# Edits to an antibody Fv against a HicB family antitoxin

Target, a HicB family antitoxin from the Terrabacteria group: MSEKKRFLLRIDPRVYAAIEKWAADDLRSVNAQMEYVLSEALKRAGRYPRPRPAEEASEGRASDDGAPPDGDA

Starting Fv: VH: QVQLQQSGAEVKKPGSSVKVSCKASGGSISDGIISWVRQAPGQGLEWMGGIDVFLDSTNYAQKFQGRVTITADESTSTAYMELSSLRSEDTAVYYCAQVSKRGGGLGYWGKGTLVTVSS VL: SYVLTQPPSASGTPGQRVAISCSGSNSNKKIINAHWYQQLPGAAPKLLIYSNSKRPSGVPDRFSGSNSGTSASLAISRLQSEDEADYYCAAYDISSDSLVFGGGTKVTVL

In silico complex, binder last:
Amino acid sequence: MSEKKRFLLRIDPRVYAAIEKWAADDLRSVNAQMEYVLSEALKRAGRYPRPRPAEEASEGRASDDGAPPDGDA
Amino acid sequence: QVQLQQSGAEVKKPGSSVKVSCKASGGSISDGIISWVRQAPGQGLEWMGGIDVFLDSTNYAQKFQGRVTITADESTSTAYMELSSLRSEDTAVYYCAQVSKRGGGLGYWGKGTLVTVSS
Amino acid sequence: SYVLTQPPSASGTPGQRVAISCSGSNSNKKIINAHWYQQLPGAAPKLLIYSNSKRPSGVPDRFSGSNSGTSASLAISRLQSEDEADYYCAAYDISSDSLVFGGGTKVTVL
């Protein structure tokens, strides 16, 4: 896995405190909880990034299914 | 309602490994962290670690780091915990539990799997 | 390492109120959100309280929780015989990224 992007986030302290409590209930670090919330929002919006080429190639190998089902006849 | 079904009791010798399964039904194993919690006879609850299937990450208690491996298979809705280099003090009931999606904390629990380590 | 300390036992008669403390010791860490679990004899644990004071669906309102910062408390009002169980507090320790359980409190109904 590549290194995660780091940047400074400036948000309302009350929003941060709410996320901190949510993370503690979900048994995640605050960083993981933010990543989870953002990832879920992107998936719902249809904006989630597709896998990297190396990950795509690995999954392609794992799904090797060269024969069509006989039921198609 | 989410239900967590665990594999059956096991008897193991010291130095061996055990792998306990936890199959979720009525929900997805990606809906919340799957944790493993053990309880030795007459003792309290001890968190061993967990897996975040959604983020594809694992987290282990320091005490078990290097001996425990937690994995999941989304296609079968099953999480696994493998504990290696077993000792007699690893005799315990091993629970899987899942964080509640709409609440918090470990809202769903398996019935537990007794692992007995004896020579 | 982070430790949550509970009294080993508590007791009351039916109708009384019993309170169980849960305090962070050894590390002086704030308890951000306390969870409480009930374990009836021979059963798996059951979530009773999360987020300090919230009850999951199906948990009676005679179970209540609070958190003063470094100490959390579970109160059982109108104690009933079926409340005889072990009770565990738990909290997420952000510095070690791990869940910590207290040692448990055995509640006896006299």
């Amino acid at each position: 896995m590549s290194e995660k992007k780091r940047f400074l986030l400036r948000i309302d302290p009350r929003v941060y405190a709410a996320i901190e409590k949510w993370a503690a209930d979900d048994l995640r670090s605050v960083n993981a909880q933010m990543e989870y919330v953002l990832s879920e929002a992107l998936k719902r919006a249809g904006r989630y990034p597709r896998p990297r080429p190396a990950e795509e190639a690995s999954e392609g190998r794992a799904s090797d299914d060269g024969a069509p089902p006989d039921g198609d006849a | 309602q989410v239900q967590l079904q665990q594999s059956g009791a096991e008897v193991k010798k010291p130095g061996s490994s055990v792998k306990v399964s936890c199959k979720a039904s009525g929900g997805s194993i990606s809906d919340g962290i799957i944790s493993w919690v053990r309880q030795a006879p007459g003792q309290g609850l001890e968190w061993m670690g967990g897996i975040d299937v959604f983020l594809d990450s694992t987290n282990y208690a320091q005490k078990f780091q290097g001996r425990v491996t937690i994995t999941a298979d989304e296609s079968t809705s099953t999480a696994y915990m493998e504990l290696s280099s077993l000792r007699s003090e690893d005799t315990a009931v091993y629970y899987c539990a899942q964080v509640s999606k709409r609440g918090g904390g470990l809202g769903y629990w398996g019935k537990g799997t007794l692992v007995t380590v004896s020579s | 390492s982070y430790v949550l300390t509970q009294p080993p036992s508590a007791s009351g008669t039916p109708g009384q109120r019993v309170a169980i403390s849960c305090s962070g010791s050894n590390s002086n860490k704030k308890i951000i959100n306390a969870h409480w679990y009930q374990q009836l004899p021979g059963a798996a644990p059951k979530l009773l309280i999360y987020s300090n004071s919230k009850r999951p669906s199906g948990v009676p309102d005679r179970f209540s929780g609070s958190n003063s910062g470094t100490s959390a408390s579970l109160a059982i009002s109108r104690l009933q015989s079926e409340d005889e169980a072990d009770y565990y507090c738990a909290a997420y320790d952000i510095s070690s990224d791990s869940l910590v359980f207290g040692g448990g409190t055995k509640v006896t109904v006299l």

The site comprised helical target residues between E20 and D26, the L27–S29 loop, and a helical face from A32 to K43. The light chain and heavy-chain CDR-H3 surrounded target D25 and L27, while heavy-chain CDR-H2 met R28 and the face beyond it. Numbering is sequential along each chain and follows no antibody scheme.

All structures and outcomes were computed predictions, not laboratory measurements. Each trial was compared with the parent sequence, the best design up to that point.

## Heavy-chain V to I at position 99

Heavy-chain V to I at position 99 ranked far worse. This CDR-H3 valine had rested against target D26 and L27, and the variant could not be placed reliably. There may have been no room for an extra carbon.

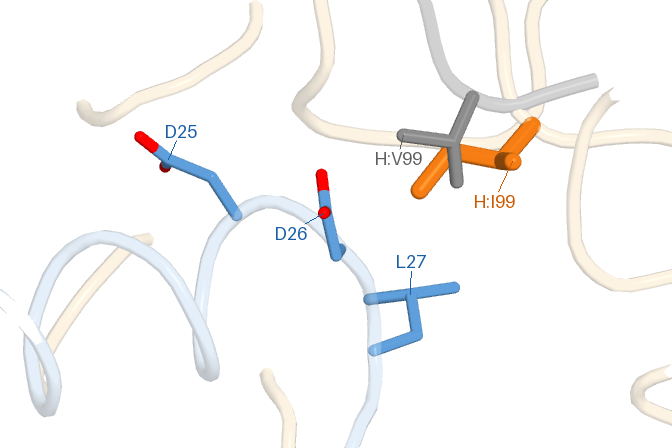
Heavy-chain V to I at position 99 (old side chain gray, new orange), with target D25, D26 and L27 (blue). Each close-up shows one of several predicted models, with close polar atoms joined by dashes; the text counts only contacts that most of the models share.

## Light-chain Y to F at position 50

Light-chain Y to F at position 50 ranked about the same and was not kept. Either ring at this framework position only grazed target D25, suggesting that the hydroxyl contributed little.

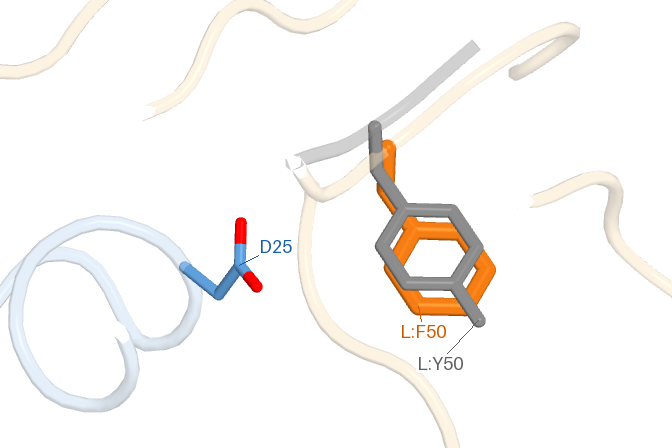
Light-chain Y to F at position 50, with target D25.

## Heavy-chain F to S at position 54 and V to N at 99

Heavy-chain F to S at position 54 with V to N at position 99 gave a far poorer predicted binder, with no dependable pose. In CDR-H2, F54 had lain against target Y36, S39, E40 and K43. Both edits made hydrophobic contact residues polar, so either could have been responsible.

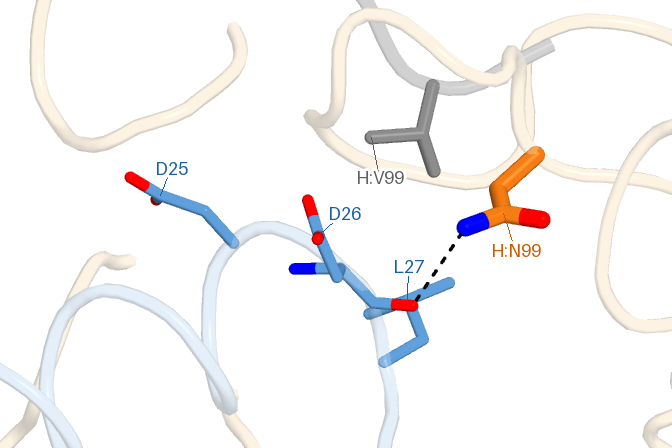
Heavy-chain V to N at position 99, with target D25, D26 and L27.

## Heavy-chain K to I at position 101 and G to K at 105

Heavy-chain K to I at position 101 plus G to K at position 105 came out far behind in the prediction. In CDR-H3, K101 had lacked a consistent contact, whereas G105 had hydrogen-bonded to target D25, backbone to backbone. Lysine may have obstructed that approach, but the pose was uncertain and neither edit was isolated.

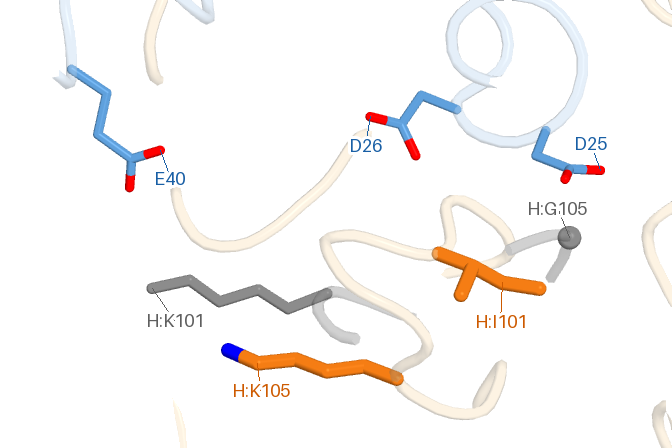
Heavy-chain I101 and K105 replacing K and G, overlaid on the earlier pose with target D25, D26 and E40.

## Light-chain Y to I at position 92

With light-chain Y to I at position 92, the design was predicted to bind worse. The CDR-L3 tyrosine had contacted target A24, L27 and R28, and the variant had no reliable placement. Isoleucine, shorter and branched near the backbone, may have fitted this surface poorly.

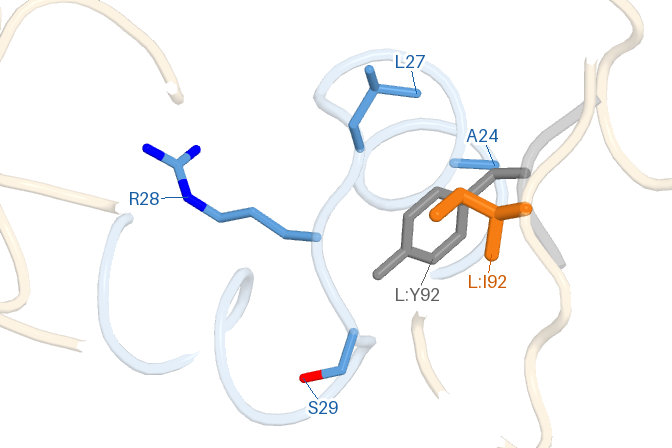
Light-chain Y to I at position 92, with target A24, L27 and R28.

## Heavy-chain F to L at position 54

Heavy-chain F to L at position 54 ranked worse. Leucine kept contact with target Y36 but lost S39, E40 and K43, suggesting that spanning this helix took a broad ring. Some light-chain contacts with target K21 and D25 also disappeared.

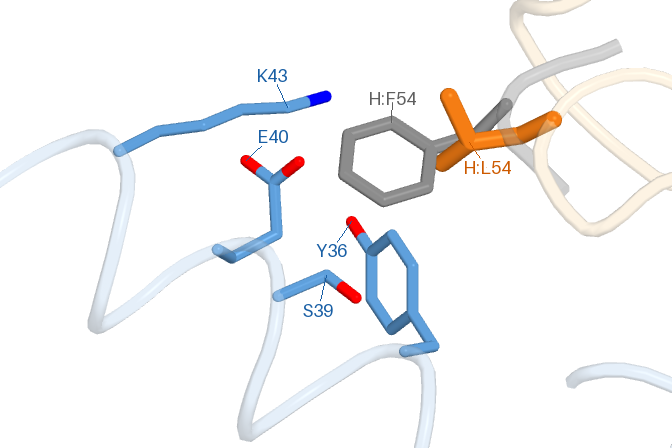
Heavy-chain F to L at position 54, with target Y36, S39, E40 and K43.

## Light-chain Y to M at position 92

Light-chain Y to M at position 92 came out about level in the prediction and was not adopted. Methionine retained target A24 and L27 while losing R28. The ring therefore seemed dispensable, and a flexible side chain perhaps fitted where isoleucine could not.

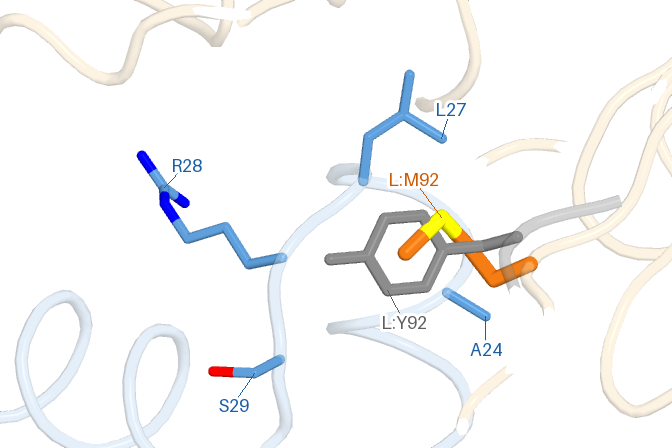
Light-chain Y to M at position 92, with target A24, L27 and R28.

## Heavy-chain L to D at position 106

Heavy-chain L to D at position 106 was expected to give a weaker binder. The CDR-H3 leucine had nestled against target L27, which aspartate scarcely reached, and hydrogen bonds around target D25 rearranged. A charge probably suited this hydrophobic neighbor poorly.

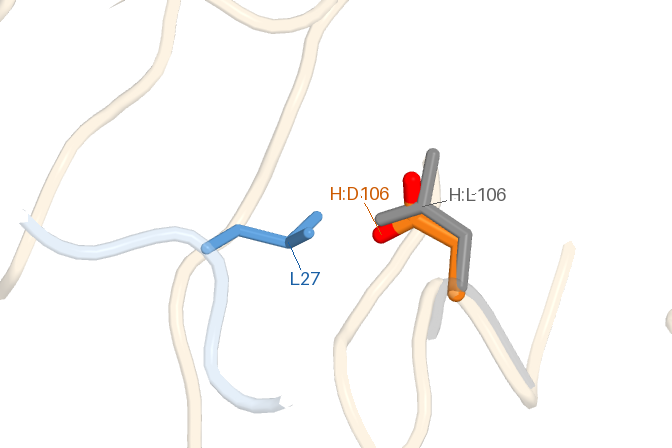
Heavy-chain L to D at position 106, with target L27 and the old binder overlaid on the new pose.

## Light-chain N to H at position 33 and H to Y at 35

Together, light-chain N to H at position 33 and H to Y at position 35 ranked worse. Both CDR-L1 positions still hydrogen-bonded to target D25, but position 33 lost target A24 and its bond to the K21 backbone. Light-chain S51 also lost its backbone hydrogen bond to target D25. The larger rings may have crowded the area.

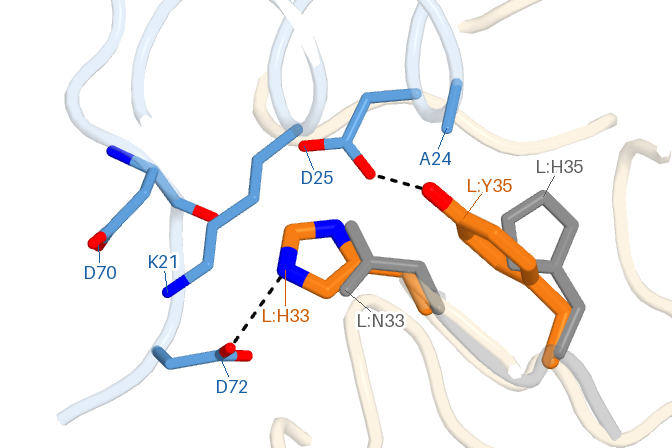
Light-chain H33 and Y35 replacing N and H, with target K21, A24 and D25 and the old binder overlaid on the new pose.

## Light-chain S to K at position 51

Light-chain S to K at position 51 produced a far poorer predicted binder. The CDR-L2 serine had hydrogen-bonded to target D25 through both backbone and side chain, and the variant found no convincing pose. Although lysine can pair with aspartate, it was probably too long here.

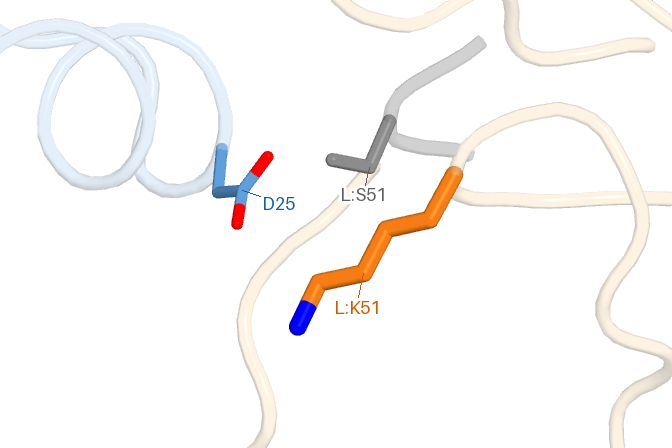
Light-chain S to K at position 51, with target D25.

## Heavy-chain F to Y at position 54

Heavy-chain F to Y at position 54 ranked better and entered the parent sequence. The ring still lay against target Y36, S39 and E40, and hydrogen bonds to E40 and K43 appeared. The added hydroxyl, able both to donate and to accept such bonds, likely suited this acidic and basic pair.

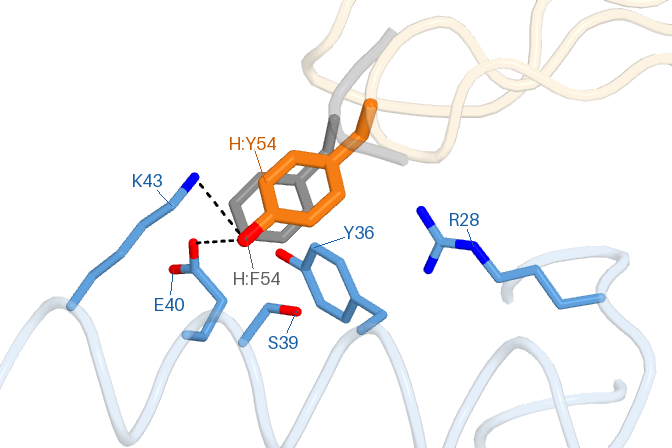
Heavy-chain F to Y at position 54, with target Y36, S39, E40 and K43.

## Light-chain I to V at position 32

Light-chain I to V at position 32 left predicted binding essentially unchanged, and isoleucine stayed. Either residue in CDR-L1 touched target E20, K21 and A24, so the extra carbon apparently mattered little.

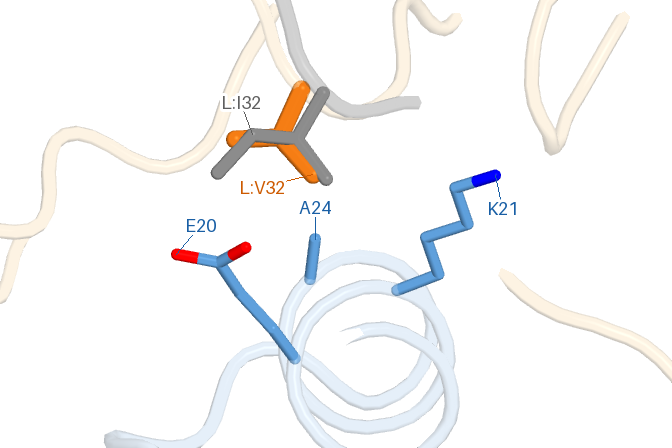
Light-chain I to V at position 32, with target E20, K21 and A24.

## Light-chain N to S at position 33 and I to T at 94

Light-chain N to S at position 33 with I to T at position 94 came out ahead in the prediction, and both were carried forward. Serine kept the hydrogen bond to target D25, touched A24, and bonded to the K21 side chain instead of its backbone. In CDR-L3, threonine gave up isoleucine's contact with target E20.

Nearby, light-chain S51 gained a hydrogen bond to target K21 while losing its backbone bond to D25, and light-chain H35 moved its bond from target D25 to the A24 backbone. The smaller serine may have let this network settle, although neither edit was tested alone.

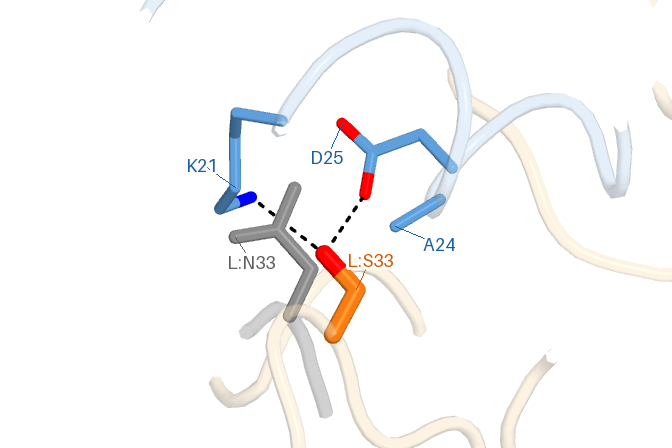
Light-chain N to S at position 33, with target K21, A24 and D25.

## Heavy-chain G to L at position 105

After heavy-chain G to L at position 105, the design was predicted to bind far worse. Leucine pressed against target D25 and L27, but the backbone hydrogen bond to D25 vanished, as did light-chain bonds from S33 to target K21 and from H35 to target A24. Glycine probably permitted a close approach that bulk prevented.

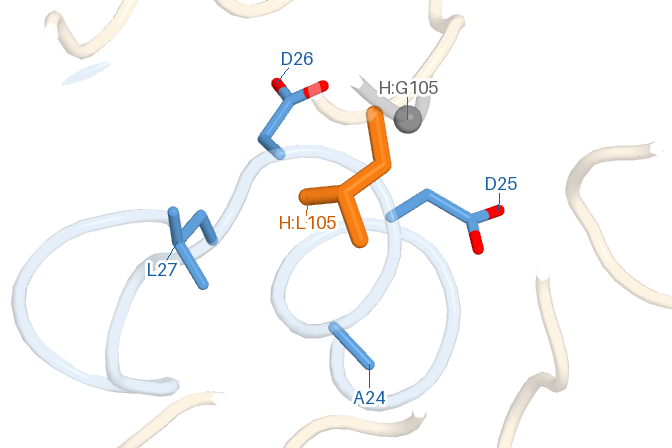
Heavy-chain G to L at position 105, with target A24 to L27 and the old binder overlaid on the new pose.

## Heavy-chain D to H at position 52 and light-chain D to S at 97

Heavy-chain D to H at position 52 with light-chain D to S at position 97 ranked far worse. In CDR-H2, histidine touched and hydrogen-bonded to target R28, but aspartate's salt bridge was gone. Light-chain position 97, in CDR-L3, only brushed target S29 before and after, making the lost charge pair the likelier cause.

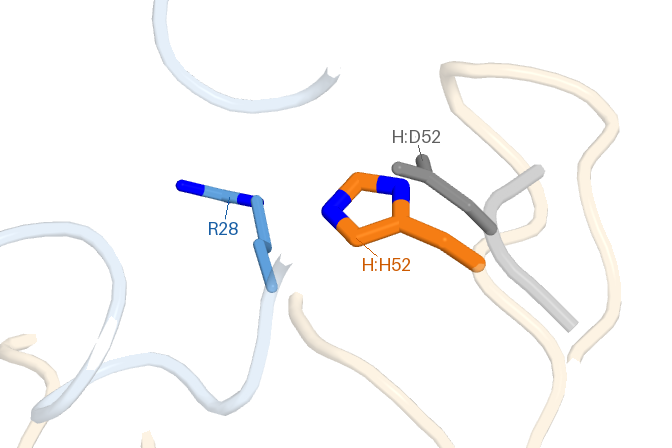
Heavy-chain D to H at position 52, with target R28.

## Heavy-chain Y to L at position 54 and light-chain D to S at 97

Heavy-chain Y to L at position 54 plus light-chain D to S at position 97 was expected to yield a far weaker binder. Leucine reached only target Y36, forfeiting the hydrogen bonds to E40 and K43, and the serine made no lasting contact. The earlier trial of leucine alone pointed toward position 54, without excluding the light-chain edit.

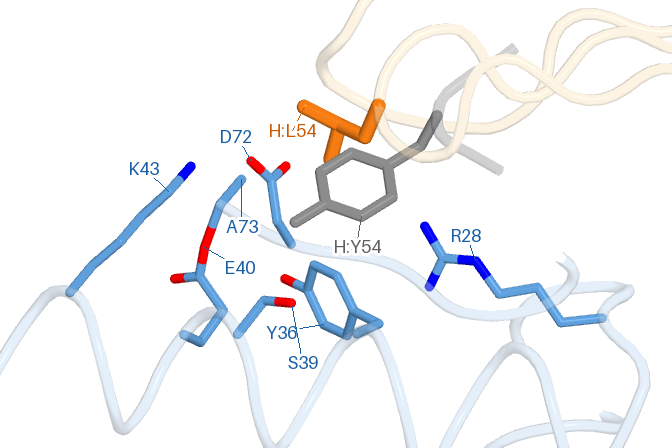
Heavy-chain Y to L at position 54, with target Y36, S39, E40 and K43.

## Heavy-chain D to N at position 52 and G to D at 104

Heavy-chain D to N at position 52 with G to D at position 104 fell far behind in the prediction. Asparagine, similar in shape but neutral, lost the salt bridge to target R28. In CDR-H3, G104 had skimmed target D25 and D26, whereas aspartate held no steady contact. The missing bridge, repulsion from those acids, or both could have been responsible.

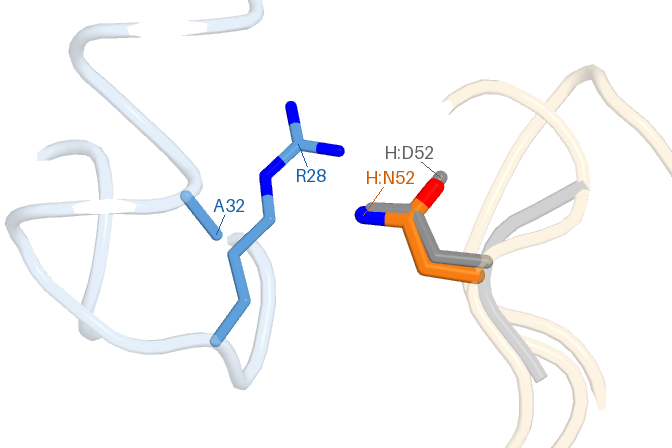
Heavy-chain D to N at position 52, with target R28 and A32.

## Heavy-chain L to Y at position 55 and D to N at 56

Heavy-chain L to Y at position 55 with D to N at position 56 ranked far worse. In CDR-H2, position 55 left target A32 and E35 for Y36, and position 56 lost a marginal contact with target M1. The pose shifted, and heavy-chain Y54 no longer lay against target S39 and E40. The bulkier residue at 55 may have displaced the loop, though its effect was not isolated.

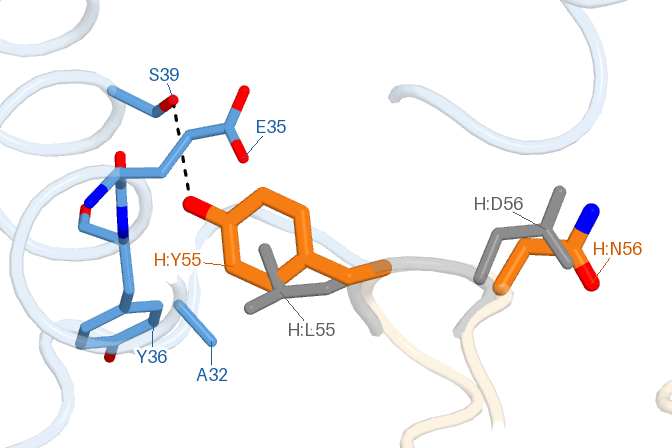
Heavy-chain Y55 and N56 replacing L and D, with target A32, E35, Y36 and S39 and the old binder overlaid on the new pose.

## The final design and what the predictions favored

Best design overall: VH: QVQLQQSGAEVKKPGSSVKVSCKASGGSISDGIISWVRQAPGQGLEWMGGIDVYLDSTNYAQKFQGRVTITADESTSTAYMELSSLRSEDTAVYYCAQVSKRGGGLGYWGKGTLVTVSS VL: SYVLTQPPSASGTPGQRVAISCSGSNSNKKIISAHWYQQLPGAAPKLLIYSNSKRPSGVPDRFSGSNSGTSASLAISRLQSEDEADYYCAAYDTSSDSLVFGGGTKVTVL

It carried heavy-chain F to Y at position 54, and light-chain N to S at position 33 and I to T at position 94. It ranked far better than the start, and its interface was predicted with moderate confidence.

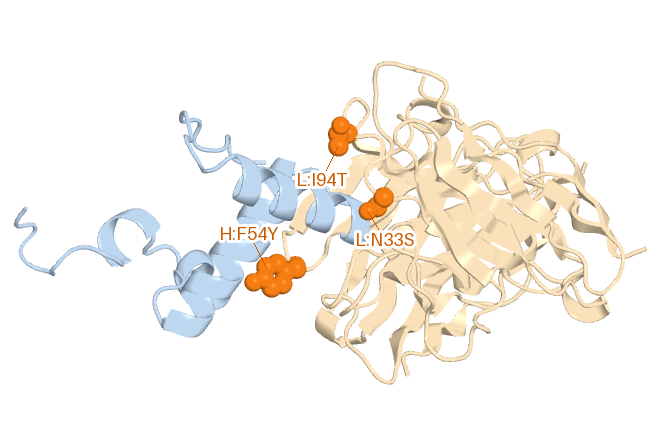
The final complex, with the target pale blue, the binder pale orange and side chains differing from the start as orange spheres.

Along the target's A32–K43 helix, the predictions favored a ring with a hydroxyl at heavy-chain position 54, beside leucine at 55. Target R28 appeared to need the negative charge of heavy-chain D52, although positions 52 and 55 were changed only in paired edits. Around target L27, they favored well-fitted hydrophobic side chains: heavy-chain V99 and L106, and tyrosine or methionine at light-chain position 92. Target K21 and D25 were best matched by small hydrogen-bonding residues at light-chain positions 33 and 51, with glycine at heavy-chain position 105. The changes to avoid were added bulk around target D25, a charge against L27, isoleucine at heavy-chain position 99 or light-chain position 92, and loss of the ring at heavy-chain position 54.